The target is the phosphocarrier protein HPr from Collinsella: MLEFSHVLLGPEGLHARPVTCICSEAHLWKSSITVTLGGLSVNATDLMGLMGLMAKCGDELIVTVNGPDEEACCEAMRSVFDF

The starting binder is a nanobody, numbered sequentially along its chain: QVQLVESGGGLVQAGGSLRLSCAVSGRGFRLLSAGWFRQAPGKEREFVAGISWSDGKPYVADSAKGRFTISRDNAKNSVYLQMDSLKPEDTALYYCAALFGGDNEGELEPFPGLYWGQGTQVTVSS

Folding the sequences together gives this model.
Amino acid sequence: MLEFSHVLLGPEGLHARPVTCICSEAHLWKSSITVTLGGLSVNATDLMGLMGLMAKCGDELIVTVNGPDEEACCEAMRSVFDF
Amino acid sequence: QVQLVESGGGLVQAGGSLRLSCAVSGRGFRLLSAGWFRQAPGKEREFVAGISWSDGKPYVADSAKGRFTISRDNAKNSVYLQMDSLKPEDTALYYCAALFGGDNEGELEPFPGLYWGQGTQVTVSS
Repeated sequence: MLEFSHVLLGPEGLHARPVTCICSEAHLWKSSITVTLGGLSVNATDLMGLMGLMAKCGDELIVTVNGPDEEACCEAMRSVFDF
Repeated sequence: QVQLVESGGGLVQAGGSLRLSCAVSGRGFRLLSAGWFRQAPGKEREFVAGISWSDGKPYVADSAKGRFTISRDNAKNSVYLQMDSLKPEDTALYYCAALFGGDNEGELEPFPGLYWGQGTQVTVSS
């Protein structure tokens, strides 16, 4: 299991454009990918769930990656969270 | 091959109600989730409400919570947005969006695709 955090930098927070990128990337991997804000957790493959987090600029997201390809998956996910 | 048809927009006075409908059709793909986004002039497209297709779990944006209700009809592959207590700030072009995946048989994992409708205009006058 690997984990990283990302603080949202953009004024629009976690809007549809980055959410689509996150969701698309998450579907490429065998690992389970969870995005957590506060006490709320959603699977990164659930686009509407990611939108429903309502994450705003300055919020810290915790990304948890667990699975057989978790190392490569985690590196790819870090790159997607560059916003 | 994928088609989203929105309806139900229009002009209403503040405090009024509208019900948006979106019929979702797709051949060879599996509906994973659907929802509503909106775009006001000069603003970015923003999330309004969404629903996960597997369990029907709804998600509603903070700006719409308590006023808008999302629902689905699984048999018709349709998603609905009931909009109550409308405000002039709700004026926007409302888009239906649907996330599709392929089946999980055979080949490489089907890549999910997010599809958009053409939009239906909602105008709320003061």

All structures and binding outcomes here are computed predictions, and none has been tested by experiment.

## Trial 1

With Ser52 to Arg in CDR2, is the binder predicted to hold the target more firmly?

Result: Yes, more firmly. Ser52 makes a hydrogen bond to the target's Asp46, whereas Arg52 forms a salt bridge with it. Pairing opposite charges probably outweighs the loss of a contact between the binder's Phe47 and the target's Met54. This variant becomes the baseline.

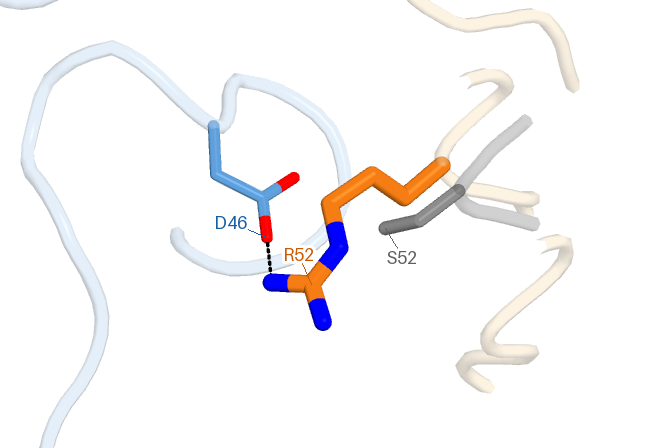
Ser52 to Arg beside the target's Asp46, with the old side chain gray, the new one orange and the target's residues blue. Each close-up shows one of several predicted models, with close polar atoms joined by dashes; the description keeps to bonds found in a majority of the models.

## Trial 2

What is the predicted effect on binding of Gly50 to Leu in CDR2 plus Pro112 to Leu in CDR3?

Result: Strongly negative. In the baseline, Gly50 grazes the target's Met48 and Pro112 rests against its His27. The variant cannot be placed reliably on the target. Leucine may crowd the space at 50 or loosen a loop that proline stiffens, and the pair is dropped.

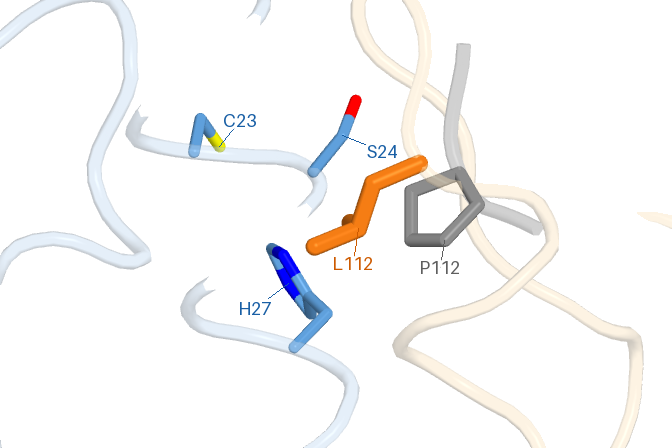
Pro112 to Leu, overlaid on the baseline's pose, near the target's Cys23, Ser24 and His27.

## Trial 3

In what direction, if any, do Ser33 to His in CDR1 and Pro112 to Asn in CDR3 move predicted binding?

Result: Sharply downward. Ser33 lies at the edge of the target's Leu47 and Met48, where a histidine ring may not fit. Asparagine removes the proline ring that meets the target's His27. With no dependable model of the complex, either could be responsible. The baseline stands.

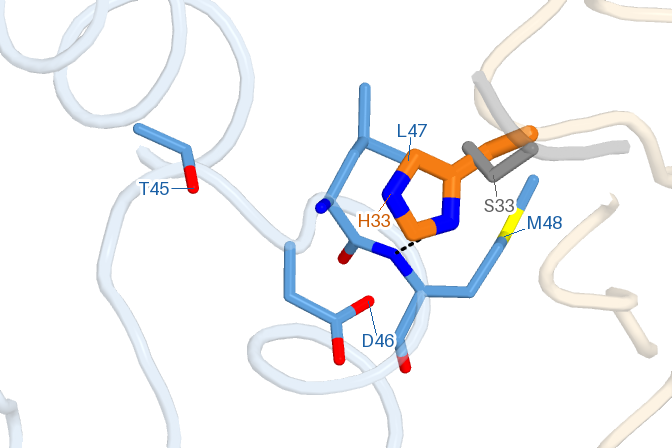
Ser33 to His, with the target's Thr45, Asp46, Leu47 and Met48.

## Trial 4

Is Ser33 to Thr in CDR1, together with Gly50 to Asp in CDR2, likely to harm predicted binding?

Result: Yes, severely. Both original residues lightly touch the target's Met48, and no convincing bound arrangement emerges once they change. Threonine adds only a methyl group, while aspartate brings a charge toward a nonpolar side chain. That makes Asp50 the likelier culprit, though it is not tested alone. Neither is kept.

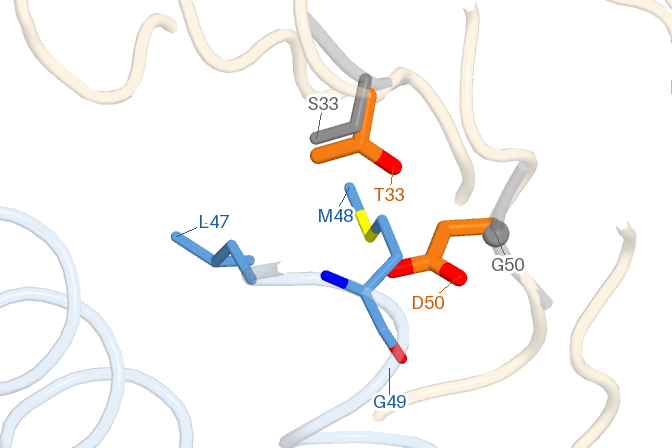
Gly50 to Asp and Ser33 to Thr, overlaid on the baseline's pose, with the target's Leu47, Met48 and Gly49.

## Trial 5

With Leu31 to Ile in CDR1 and Leu99 to Phe in CDR3, is the variant expected to bind more weakly or more strongly than the baseline?

Result: More strongly. Leu99 contacts the target's Leu47, and Phe99 keeps that contact while reaching its Cys23 and His27. The binder's Phe47 also regains the target's Met54. Position 31 has no lasting contact before or after, so the broad aromatic ring is the probable, though unproven, source of the gain. Both replacements enter the baseline.

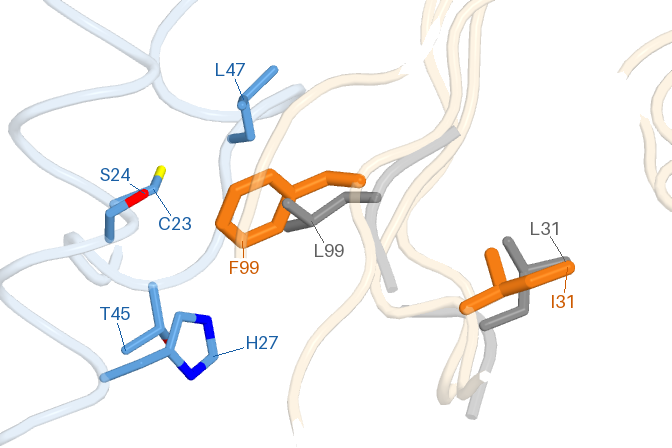
Leu99 to Phe and Leu31 to Ile, with the target's Cys23, Ser24, His27 and Leu47.

## Trial 6

Do Ser33 to Val and Ala34 to Leu, both in CDR1, make a predicted gain-of-binding variant?

Result: No, it is predicted to lose a great deal. Ser33 sits against the target's Met48, which Ala34 just brushes. Nonpolar replacements might seem to suit methionine, yet the variant finds no trustworthy position on the target. Their branched shapes may fit poorly here. The baseline is retained.

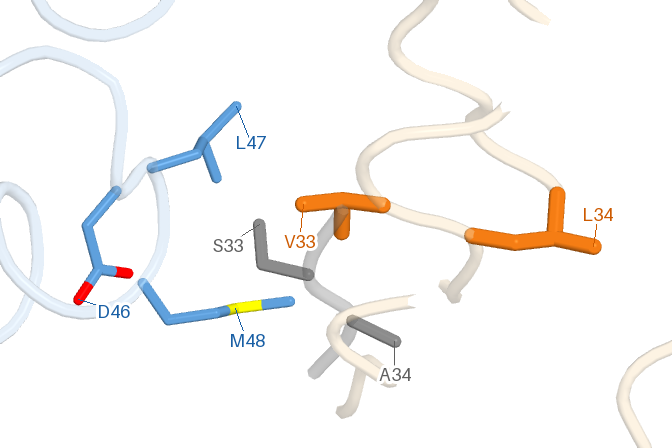
Ser33 to Val and Ala34 to Leu, with the target's Asp46, Leu47 and Met48.

## Trial 7

Given Tyr59 to Phe in CDR2 and Leu114 to Val in CDR3, is the binder expected to grip the target more firmly?

Result: No, far less firmly. Tyr59 hydrogen-bonds to the target's Asp46 and lies across its Met48 and Gly49, while Leu114 meets its Leu47. Phenylalanine lacks the bonding hydroxyl, and valine has a shorter reach. Either loss could explain why these conservative replacements leave the binding mode uncertain. Both are discarded.

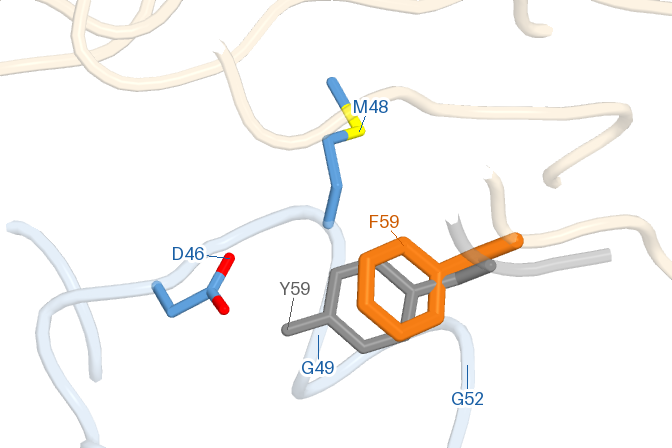
Tyr59 to Phe, with the target's Asp46, Met48, Gly49 and Gly52.

## Trial 8

How do Gly50 to Ser and Tyr59 to Arg, both in CDR2, affect predicted binding?

Result: Very negatively. Arginine could in principle pair with the target's Asp46, but it gives up the tyrosine ring covering the target's Met48 and Gly49. Serine adds a polar group beside that same Met48. No reliable complex is obtained to distinguish these explanations, and the baseline stays.

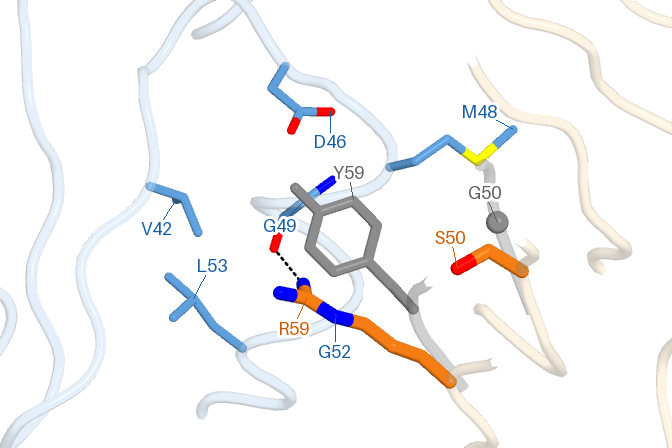
Tyr59 to Arg and Gly50 to Ser, with the target's Asp46, Met48, Gly49 and Gly52.

## Trial 9

Which way, if at all, does Phe99 to Pro in CDR3 shift predicted binding?

Result: Downward. Pro99 still touches the target's Leu47 but no longer reaches its Cys23 or His27, and the binder's Phe37 loses the target's Ala16. The binder's Phe111 gains contacts with the target's Ser24 and His27, including a backbone hydrogen bond to Ser24, but these apparently do not compensate. This single replacement supports the value of a large ring at 99, and Phe99 stays.

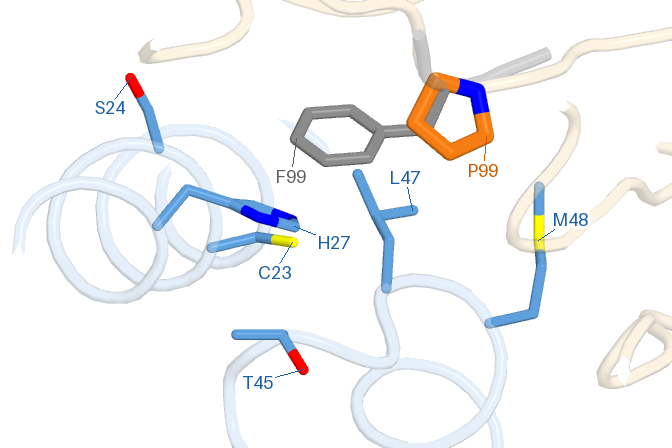
Phe99 to Pro, with the target's Cys23, Ser24, His27 and Leu47.

## Trial 10

Is Ala34 to Met in CDR1 expected to be harmful to binding?

Result: No, it is likely neutral. Like alanine, methionine only skims the target's Met48, and a new contact between the binder's Leu114 and the target's Thr20 brings no clear benefit. Position 34 can evidently take a longer side chain, so size there is unlikely by itself to explain trial 6. The baseline keeps Ala34.

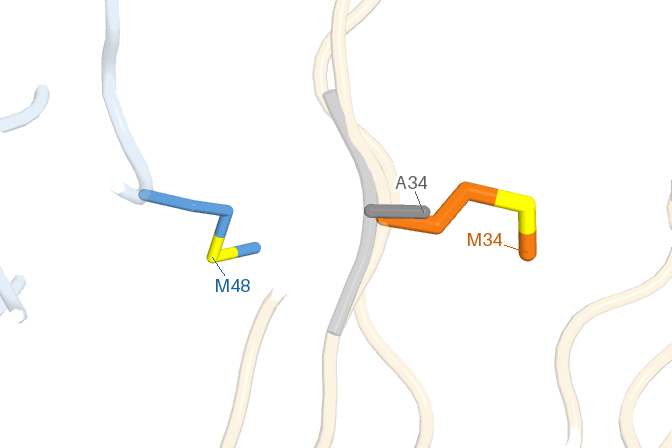
Ala34 to Met beside the target's Met48.

## Trial 11

Do Gly35 to Lys in CDR1 and Leu114 to Asp in CDR3 give weaker or stronger predicted binding than the baseline?

Result: Much weaker. Gly35 lies just within reach of the target's Met48, and Leu114 leans on its Leu47. The variant has no well-defined bound position. Both replacements put charges next to a hydrophobic patch, where shedding water is probably costly, and lysine also adds bulk. Neither is carried forward.

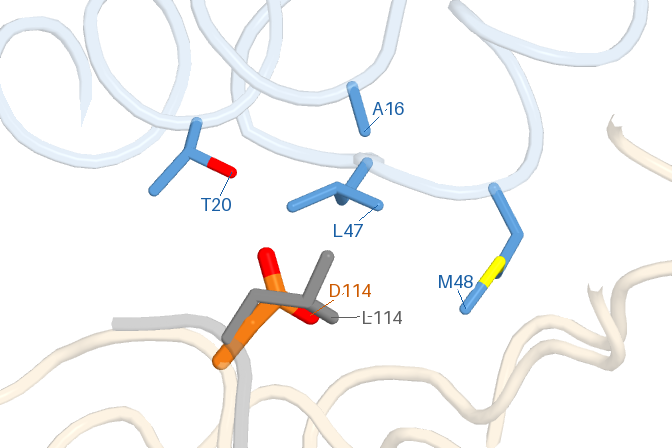
Leu114 to Asp, overlaid on the baseline's pose, with the target's Ala16, Thr20, Leu47 and Met48.

## Trial 12

Should Gly35 to Met in CDR1 with Phe99 to Tyr in CDR3 count as a predicted gain of binding?

Result: No, it is a large predicted loss. Met35 now presses against the target's Leu47 and Met48. Tyr99 gives up the target's His27 but reaches its Thr20 and hydrogen-bonds to its Ser24.

Despite these and other new contacts, the binder's framework loses ground: Phe37 leaves the target's Met48 and Met51, and Phe47 leaves its Gly52. Bulk at 35 may wedge the surfaces apart, although Tyr99 could contribute. The baseline is unchanged.

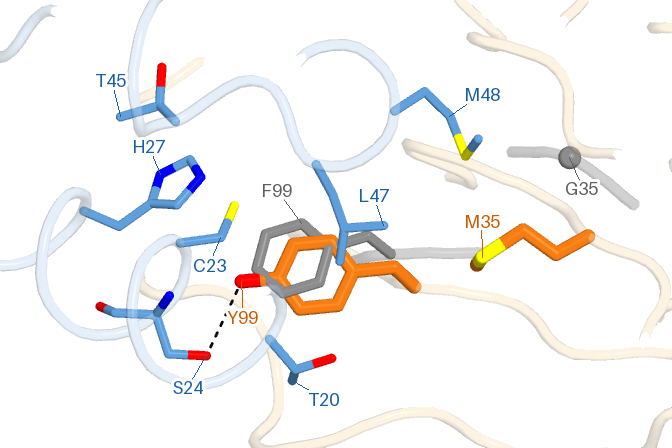
Phe99 to Tyr and Gly35 to Met, with the target's Thr20, Ser24, His27, Leu47 and Met48.

## Trial 13

With Gly102 to Ile and Phe111 to Pro, both in CDR3, is the binder's predicted hold on the target firmer?

Result: Yes, firmer. Neither original residue makes a consistent contact in the baseline, and Ile102 makes none either. Pro111, however, settles against the target's Ser24, while the binder's Pro110 gains the target's Leu28 and the binder's Leu114 gains the target's Thr20. Consecutive prolines may stiffen the loop in a shape that suits this helical surface, though an indirect role for Ile102 remains possible. Both join the baseline.

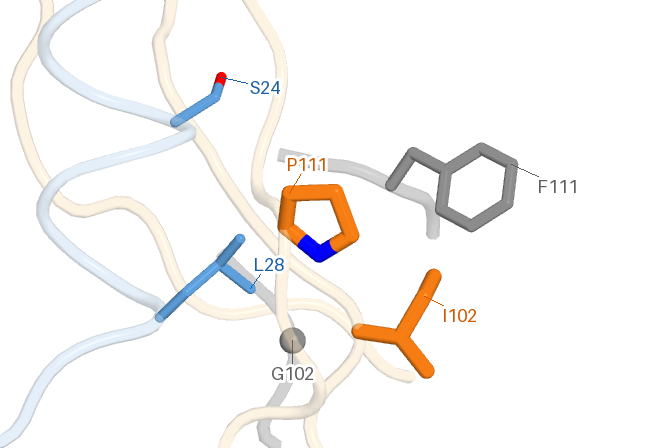
Phe111 to Pro and Gly102 to Ile, with the old binder overlaid on the new pose, and the target's Ser24 and Leu28.

## Trial 14

What effect is Gly35 to Leu in CDR1 expected to have on binding?

Result: A strongly negative one. Glycine makes only glancing contact with the target's Met48, yet leucine here leaves no credible model of the complex. This replacement is uncharged and made alone, so the simplest inference is that position 35 lacks room for a large side chain. That also fits trials 11 and 12. Gly35 remains.

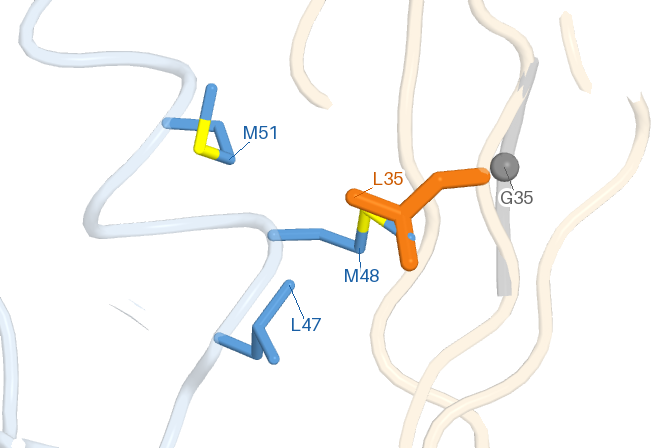
Gly35 to Leu, overlaid on the baseline's pose, with the target's Leu47, Met48 and Met51.

## Trial 15

In what direction, if any, do Ala34 to Met in CDR1 and Gly113 to Glu in CDR3 move predicted binding?

Result: It stays about where it is. Met34 again only brushes the target's Met48. Gly113 has no regular partner, and Glu113 just grazes the target's Ser24. Both side chains seem to be accommodated without adding a useful interaction, and neither is adopted.

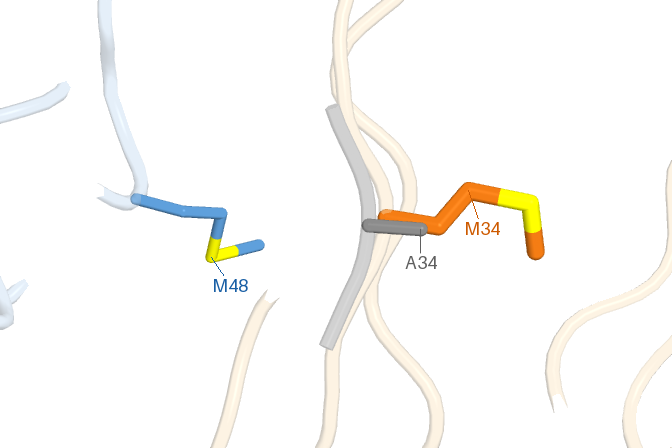
Ala34 to Met, with the target's Met48 nearby.

## Trial 16

Is Asp103 to Ile in CDR3 likely to hurt predicted binding?

Result: No, it is likely neutral. Neither aspartate nor isoleucine keeps up any contact with the target. Trading a charge for a hydrophobic group probably matters little this far from the interface. Asp103 stays in the baseline.

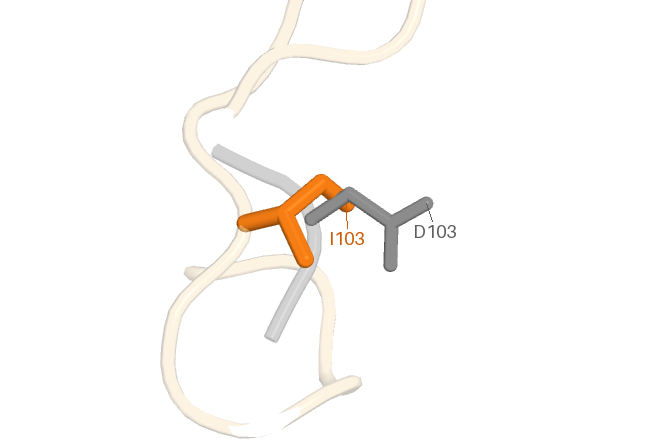
Asp103 to Ile, with no target residue close enough to be drawn.

## Trial 17

Is a variant with Gly35 to Asn in CDR1 and Tyr59 to Asn in CDR2 predicted to bind more weakly or more strongly than the baseline?

Result: Far more weakly. Asn35 adds polar bulk near the target's Met48. Asn59 is probably too short to reproduce tyrosine's hydrogen bond to the target's Asp46 or its cover of Met48 and Gly49. The variant cannot be positioned with confidence, and either replacement could be the cause. Both are dropped.

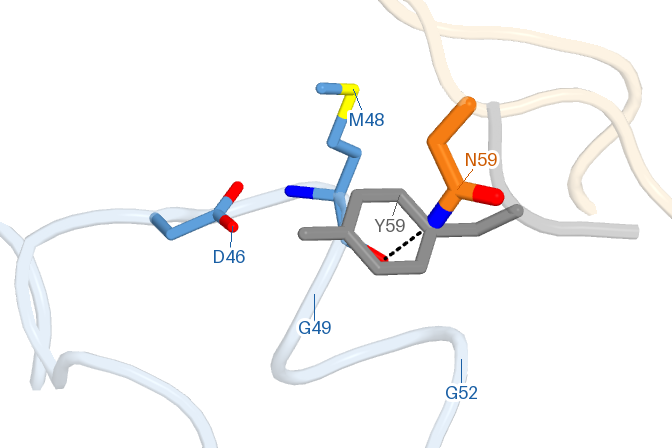
Tyr59 to Asn, with the target's Asp46, Met48, Gly49 and Gly52.

## The overall best design

The best design comes from trial 13 and carries Leu31 to Ile, Ser52 to Arg, Leu99 to Phe, Gly102 to Ile and Phe111 to Pro. It is predicted to bind far better than the starting nanobody, with a confidently modelled interface.

Its sequence is: QVQLVESGGGLVQAGGSLRLSCAVSGRGFRILSAGWFRQAPGKEREFVAGIRWSDGKPYVADSAKGRFTISRDNAKNSVYLQMDSLKPEDTALYYCAAFFGIDNEGELEPPPGLYWGQGTQVTVSS

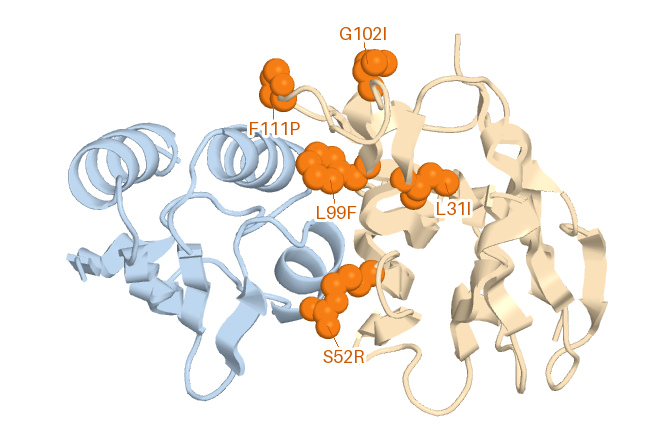
The whole final complex, with the target pale blue, the binder pale orange and the side chains that differ from the start as orange spheres.

## What this target wants

The predictions favor nonpolar cover for the target's Leu47, Met48 and Met51. The binder supplies it with Phe99 and Leu114 against Leu47, and with framework residues Phe37 and Phe47 against Met51, Phe37 also meeting Met48. Beside this patch, the target's Asp46 suits a positive charge at binder position 52 and a hydrogen-bonding aromatic, tyrosine, at 59.

Along the helical stretch from the target's Thr20 to Leu28, the predictions favor rings on the binder: phenylalanine at 99, reaching Cys23 and His27, and prolines at 110 to 112, meeting Leu28, Ser24 and His27.

Near the target's Met48, they favor keeping the binder's Ser33, Gly35 and Gly50 small. The evidence is firmest at 35, since positions 33 and 50, like 59, 112 and 114, change only in pairs. Binder positions 34, 103 and 113 tolerate some change without predicted benefit. The things to avoid are bulk at 35, proline at 99, charges against the hydrophobic patch, and new contacts that come at the expense of the framework's phenylalanines.